# A helical minibinder on a LexA repressor DNA-binding domain

The surface covered by the binder combines helical side chains, many of them aromatic or aliphatic, with a tail that offers both hydrophobic groups and exposed backbone. It belongs to a bacterial LexA repressor DNA-binding domain-containing protein, and the binder is a 63-residue helical miniprotein.

Target sequence: MAENLEKPGVPQPARQFTTKQGQYLAFIYNYTAINGRPPSEADMQRYFRTAPPNVHDMILRLDEGGWIERTPGQARSIRVLVPPEELPVLKA

Starting binder sequence: GWEEALEDALSGGLSREMAIKMVLSQLRILLRRYAKKSPEKKERYEKEIEEVEKLLAEEKAAQ

Here is the predicted structure of the unmutated complex.
């Protein structure tokens, strides 16, 4: 019995994101739907009340997981690839 | 209910208008998710959307 699926450093399946990852995906999607363009990293820092490196690391992990596409170095370039029906409800 | 979701969005530092729009956007996702699966949830979310649309209109009129 090898139940190591939740260990740090083990990639998640492309369709299964963590709770915190889901919150970022939901924020990016809903922000875009409302404003007609994606949030900046600063918008995410403000909403999630976290430091720039934490937001940047999250974006890299979302990209690695296949749940977003983006243009590195270009602000407001994130597009959510997860169908909206699979996104969690946003919670503060 | 949607009132709790609004409070959550406000606690995330959004302006009141933005928080209302965020709640509305999420309700539309929920409606889409459940419209074919649950007549009760479809009706509930349709009603909640109507309520939140009225709230948004009131918020815009007050600005």
């Amino acid at each position: 019995m090898a139940e190591n699926l939740e260990k740090p450093g083990v990639p998640q399946p492309a369709r299964q994101f963590t709770t915190k990852q889901g919150q970022y995906l939901a924020f990016i999607y809903n922000y875009t739907a409302i404003n007609g363009r994606p949030p900046s990293e600063a918008d995410m820092q403000r909403y999630f009340r976290t430091a720039p490196p934490n937001v940047h690391d999250m974006i890299l992990r979302l990209d690695e997981g296949g749940w977003i596409e983006r243009t590195p170095g270009q602000a407001r370039s994130i597009r959510v690839l997860v169908p909206p029906e699979e996104l969690p409800v946003l919670k503060a | 209910g949607w009132e709790e979701a609004l409070e959550d969005a406000l606690s995330g530092g959004l302006s009141r208008e933005m928080a209302i729009k965020m709640v509305l956007s999420q309700l539309r996702i929920l409606l889409r998710r459940y419209a074919k699966k649950s007549p009760e949830k479809k009706e509930r979310y349709e009603k909640e959307i109507e309520e939140v649309e009225k709230l948004l209109a009131e918020e815009k009129a007050a600005q």

The binder's second helix runs across target residues F27, Y29, N30, Y31 and I34, and along the stretch from P84 to L90. Its first helix and the following loop reach target Y47, R49 and A92.

All structures here are computed, and every statement about binding is a prediction drawn from a modeled interface, not a measurement. Each design is made from, and compared with, the best sequence so far, called the parent sequence.

## 1. R33E

Binder R33, in the second helix, donates hydrogen bonds to the backbone of target E85 and L87. Replacing it with glutamate is predicted to weaken binding greatly, and the mutation is dropped.

The model cannot place this design reliably on the target, so there are no new contacts to read. The likely cause is that glutamate cannot donate hydrogen bonds to backbone carbonyls, and it also brings a negative charge close to target E85.

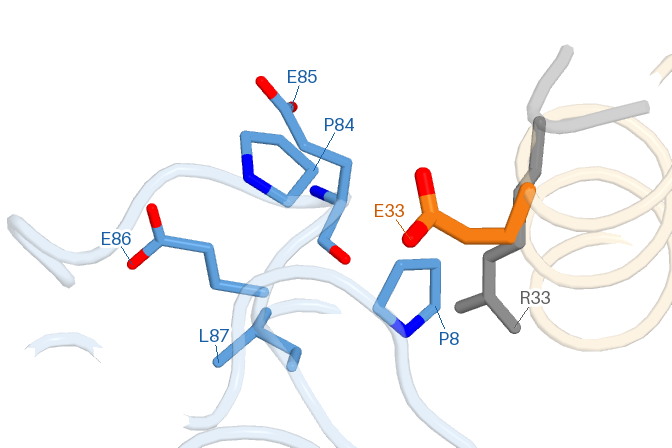
R33E near target P84, E85, E86 and L87, with the old side chain in gray, the new one in orange and target residues in blue. In every panel, a dashed line is a polar contact in that particular model; the text counts only contacts that most of the models share.

## 2. K21G and R32K

Both mutations lie in the second helix, where binder K21 rests against target I34 and binder R32 forms a salt bridge with target E85. The result is a large predicted loss, so the parent sequence stands.

No dependable binding arrangement emerges. Glycine removes the side chain that meets I34 and may loosen the helix, while lysine keeps the charge of arginine but changes its reach. Either could contribute.

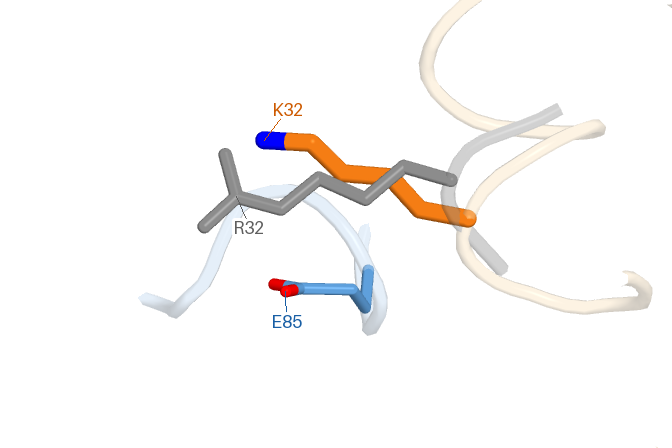
The binder's R32K mutation beside target E85.

## 3. M22F and Q26T

Binder M22 sits in the middle of the interface, among target F27, N30, I34 and L90. One helical turn away, binder Q26 lies against L90 and hydrogen bonds to its backbone. Changing them to phenylalanine and threonine is predicted to be very harmful, and neither is kept.

The binder's position becomes uncertain. A rigid ring may not fit a space that flexible methionine fills, and threonine is probably too short to reach the L90 backbone, but the pairing prevents separating these effects.

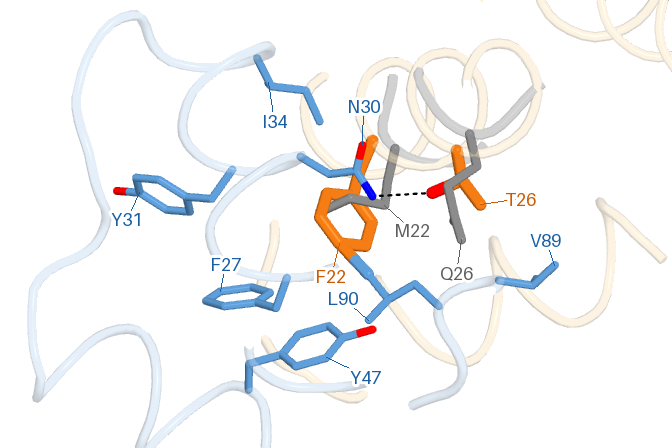
M22F and Q26T among target F27, N30, Y31, I34, V89 and L90.

## 4. M22Y and I29R

Tyrosine now replaces binder M22 in the cluster around target F27 and L90. Arginine replaces binder I29, which touches target Y29 and P84 farther along the second helix. Together they are predicted to weaken binding sharply, leaving the parent sequence unchanged.

The model finds no convincing complex. Both mutations put larger, more polar groups at largely hydrophobic contacts, so crowding or the cost of burying polar atoms is plausible at either site.

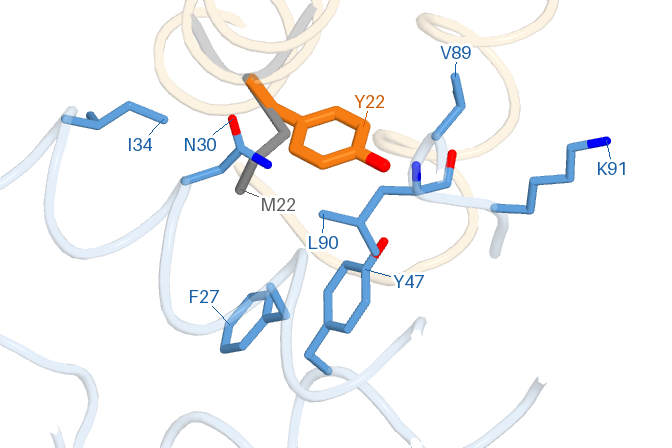
M22Y, laid onto the parent sequence's pose, with target F27, N30, I34 and L90.

## 5. I29Y

Binder I29 alone is changed, offering tyrosine to the rings of target Y29 and P84 that the isoleucine contacts. This brings a large predicted loss and is discarded.

Although tyrosine can stack well against aromatic rings and proline, this design has no trustworthy docked position. The site appears to suit a compact aliphatic side chain better than a long ring with a polar tip.

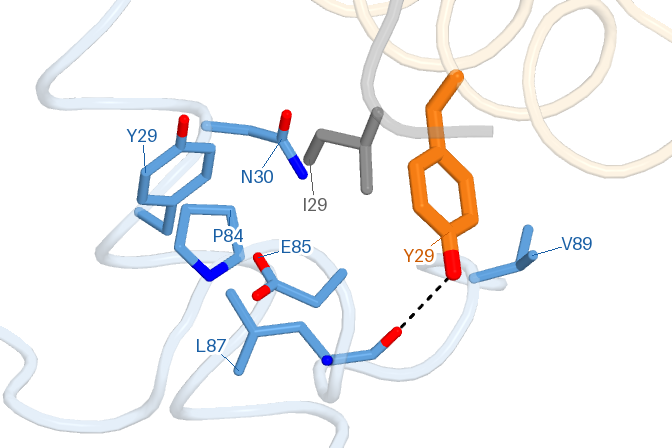
I29Y with target Y29, N30, P84, E85, L87 and V89.

## 6. K21R and R32Y

Arginine replaces binder K21 beside target I34, and tyrosine replaces binder R32, the salt-bridge partner of target E85. The pair is predicted to be strongly harmful and is not carried forward.

The new contacts cannot be assigned with confidence. Position 21 keeps its charge but gains a broader tip, while position 32 trades its charge for a bulky ring. A poor fit of either shape could be responsible.

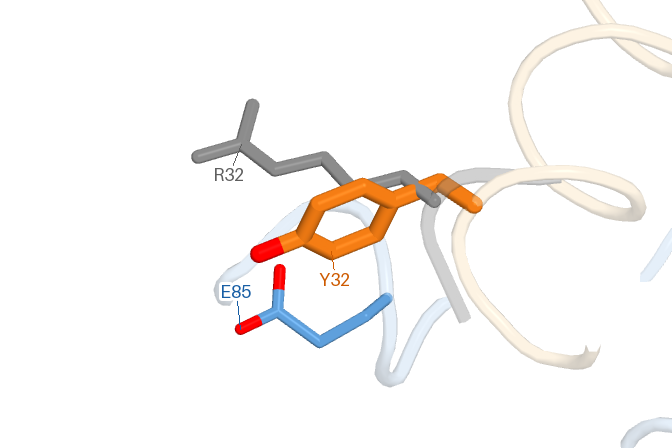
R32Y next to target E85.

## 7. L14R

Binder L14, in the loop between the first two helices, leans on target Y47. Mutation to arginine is predicted to weaken binding severely, so leucine stays.

The model no longer settles on a placement for the binder. Leucine probably provides a close-fitting nonpolar partner for the tyrosine ring, which a long, charged side chain cannot reproduce from this position.

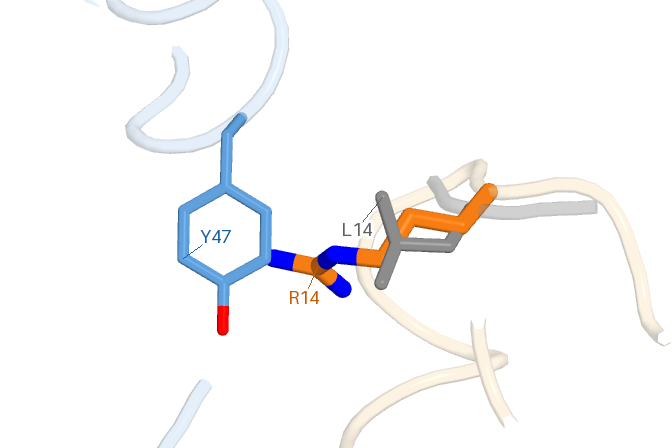
L14R, superimposed on the parent sequence's pose, beside target Y47.

## 8. R32N

Binder R32, which lies against target E85 and pairs with its charge, becomes a short, neutral asparagine. The mutation is predicted to be harmless, with binding about unchanged. As it offers no advantage, the parent sequence keeps arginine.

Binder N32 only grazes E85, which suggests that the salt bridge contributes little, as is common for ion pairs exposed to water. Loss of this charge alone is therefore an unlikely explanation for design 6.

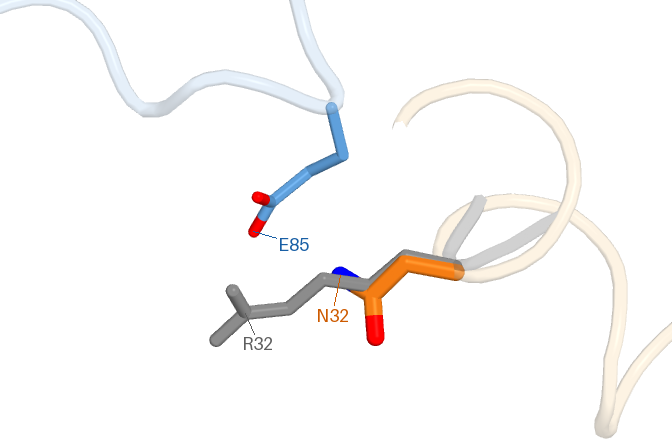
R32N and target E85, with the earlier binder laid onto the new pose.

## 9. G12M

Binder G12, in the first helix, makes only glancing contact with target R46, Y47 and A92. Giving it a methionine side chain produces a large predicted loss, and the mutation is set aside.

There is no reliable complex to inspect, and the sparse contacts of glycine do not explain the result. Simply adding hydrophobic bulk here does not appear to help.

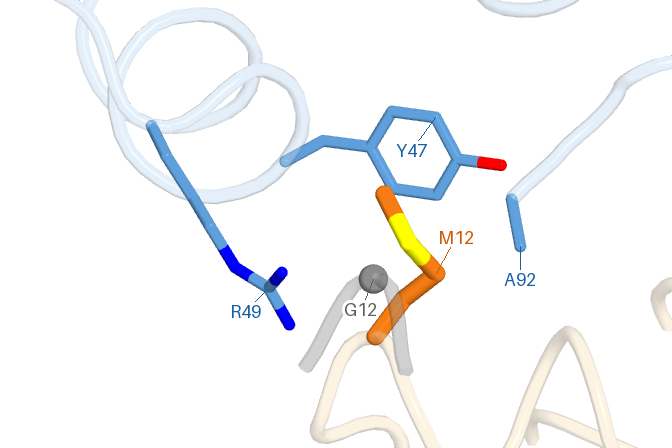
G12M near target Y47, R49 and A92.

## 10. G12R and K21N

The same binder glycine, at the fringe of target R46, Y47 and A92, becomes arginine, while binder K21 on target I34 becomes asparagine. This combination is predicted to strengthen binding greatly, and both mutations enter the parent sequence.

Binder R12 lies along target Y47 and hydrogen bonds to its backbone, and binder N21 retains the contact with I34. Unlike methionine, arginine combines an aliphatic stem with a tip that donates hydrogen bonds. Its new contacts make it the likelier source of the gain, although this design does not isolate it.

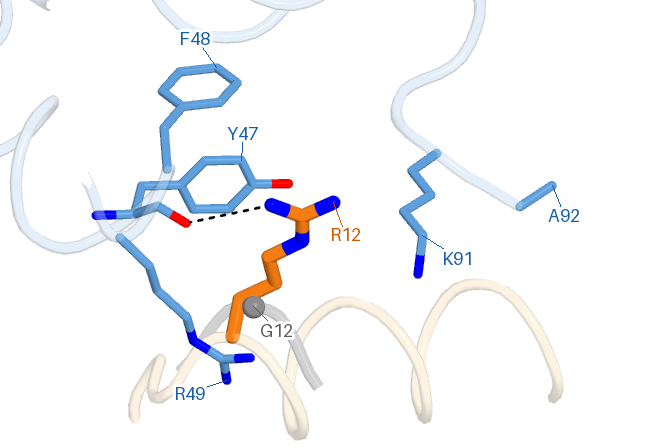
G12R with target Y47, F48, R49, K91 and A92.

## 11. Q26L and L30V

These second-helix positions face the target's tail: binder Q26 touches L90 and bonds to its backbone, and binder L30 contacts V89. Substituting leucine and valine, respectively, is predicted to be very harmful. Neither mutation is retained.

The binding geometry is left unresolved. Leucine cannot make glutamine's side-chain hydrogen bond, and valine is shorter and less favorable in a helix than the leucine it replaces. Either change may loosen the hold on the tail.

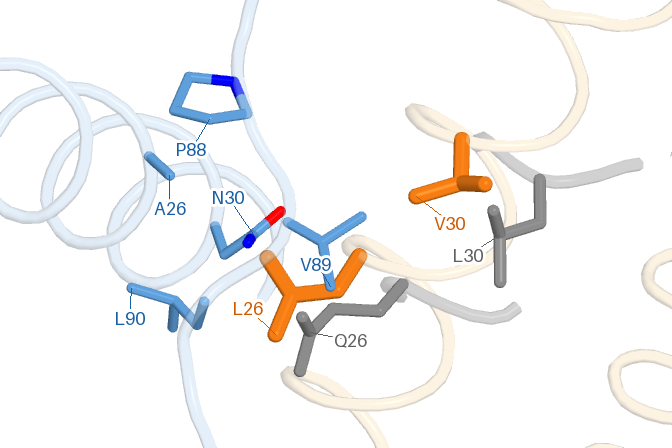
Q26L and L30V facing target N30, P88, V89 and L90.

## 12. N21K and E50A

Binder N21, against target I34, returns to lysine. Binder E50, in the third helix and without a persistent target contact, becomes alanine. The outcome is a predicted gain, and this design becomes the parent sequence.

K21 still touches I34 and A50 makes no lasting contact, so the contacts do not explain the improvement. Lysine and alanine both favor helices and might stabilize the binder, but their shares are unknown. The result does suggest that asparagine at position 21 is not needed to keep the predicted gain of design 10.

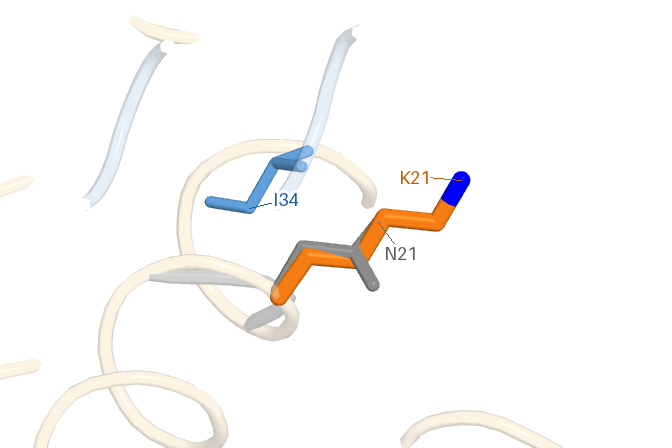
N21K against target I34.

## 13. K21M and R33Y

Methionine replaces binder K21 at target I34, and tyrosine replaces binder R33, the hydrogen-bond donor to the backbone of target E85 and L87. A large predicted loss follows, and the parent sequence is kept.

Binder M21 maintains the I34 contact, whereas Y33 loses the backbone bonds and merely brushes E85. This points to position 33, in agreement with design 1, though a contribution from methionine cannot be excluded.

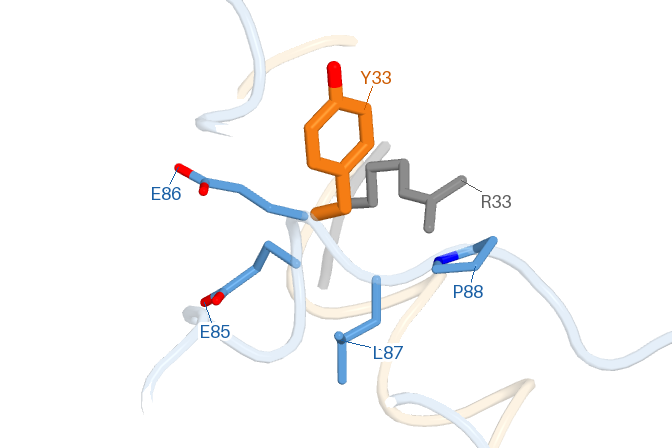
R33Y beside target E85, E86, L87 and P88.

## 14. Q26A and R32K

Binder Q26, bonded to the backbone of target L90, is trimmed to alanine. Binder R32, which rests on target E85 in the current parent sequence, becomes lysine. These mutations are predicted to weaken binding substantially, and both are dropped.

The model gives no well-defined complex. Since position 32 tolerates asparagine, losing the glutamine hydrogen bond is an attractive explanation. However, R32K also appears in design 2, another large predicted loss, and may carry a cost of its own.

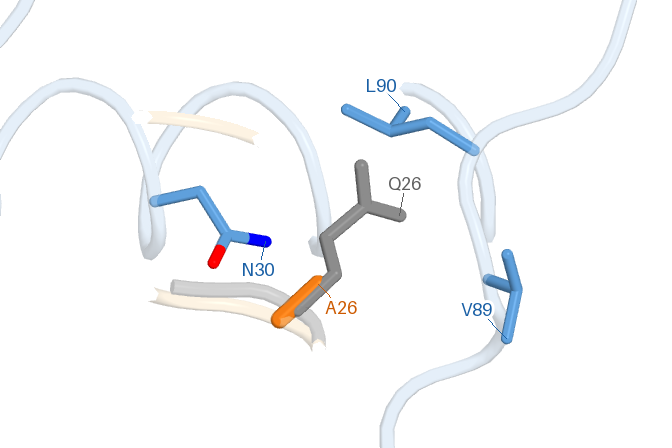
Q26A, laid onto the parent sequence's pose, with target N30, V89 and L90.

## 15. L14F

The binder's loop residue L14 becomes phenylalanine, swapping an aliphatic partner of target Y47 for an aromatic one. The exchange is predicted to be highly harmful, and leucine is retained.

The binder cannot be positioned with confidence. Taken with L14R, this suggests that hydrophobicity alone is insufficient, and that leucine's size and shape matter to the Y47 contact or to the loop's conformation.

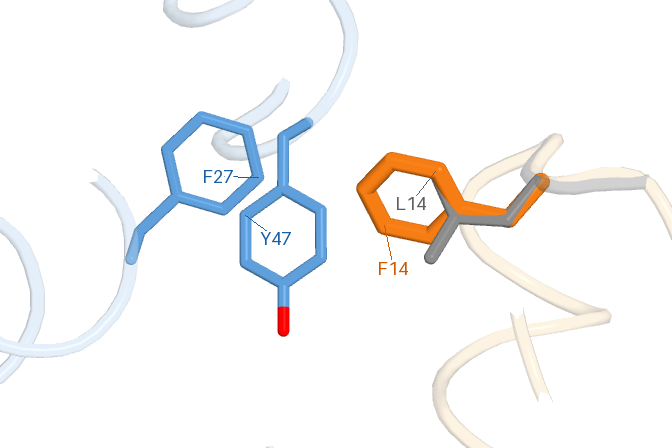
L14F, superimposed on the parent sequence's pose, near target F27 and Y47.

## 16. R33K

Lysine replaces binder R33, preserving the positive charge of the residue that bonds to the backbone of target E85 and L87. The mutation is predicted to be helpful and joins the parent sequence.

Binder K33 keeps the hydrogen bond to the E85 backbone and also lies against that residue, while the L87 bond is lost. At the other end of the interface, binder D8 gains a hydrogen bond to the backbone of target A92. The slimmer side chain may let the binder seat itself a little differently. With the glutamate and tyrosine results, this suggests a preference for a flexible, positively charged donor.

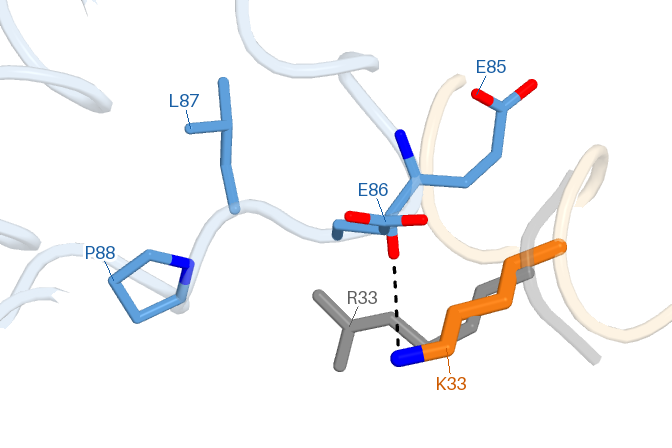
R33K alongside target E85, E86, L87 and P88.

## The resulting binder and what the target favors

Design 16 is the best overall, with a large predicted gain over the starting sequence. It carries G12R, E50A and R33K, and position 21 is back to its original lysine.

Final binder sequence: GWEEALEDALSRGLSREMAIKMVLSQLRILLRKYAKKSPEKKERYEKEIAEVEKLLAEEKAAQ

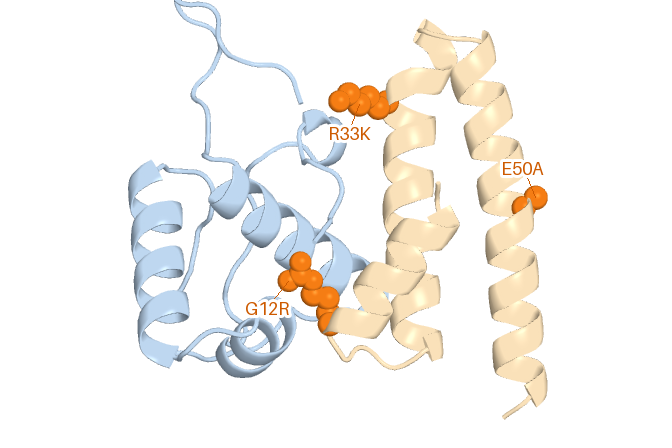
The whole final complex, with the target in pale blue, the binder in pale orange and the side chains changed by G12R, E50A and R33K as orange spheres.

The predictions favor nonaromatic, hydrophobic side chains on the target's nonpolar patches: binder L14 on target Y47, binder I29 on target Y29 and P84, and binder M22 among target F27, N30, I34 and L90. Single mutations support the choices at positions 14 and 29, whereas the evidence for M22 comes from paired changes. Binder M18 and L30 extend this surface, and binder S11 and S25 hydrogen bond to target R49 and N30, respectively, though none of these is tested alone.

Around this core, the predictions favor long polar side chains that reach the target's backbone. These are arginine at binder position 12, which bonds to target Y47 and K91 in the final model, glutamine at 26 for target L90, and lysine, ahead of arginine, at 33 for target E85. Of these three choices, only the last is isolated by a single mutation. The salt bridge from binder position 32 appears dispensable, and position 21 accommodates lysine or asparagine.

The predictions argue against aromatic rings at binder positions 14 and 29 and, less directly, at 22 and 33. They also disfavor arginine at 14, methionine at 12, a negative charge at 33 and, on paired evidence, giving up the glutamine at 26. On this surface they favor close-fitting aliphatic side chains, bordered by flexible donors that meet exposed backbone carbonyls.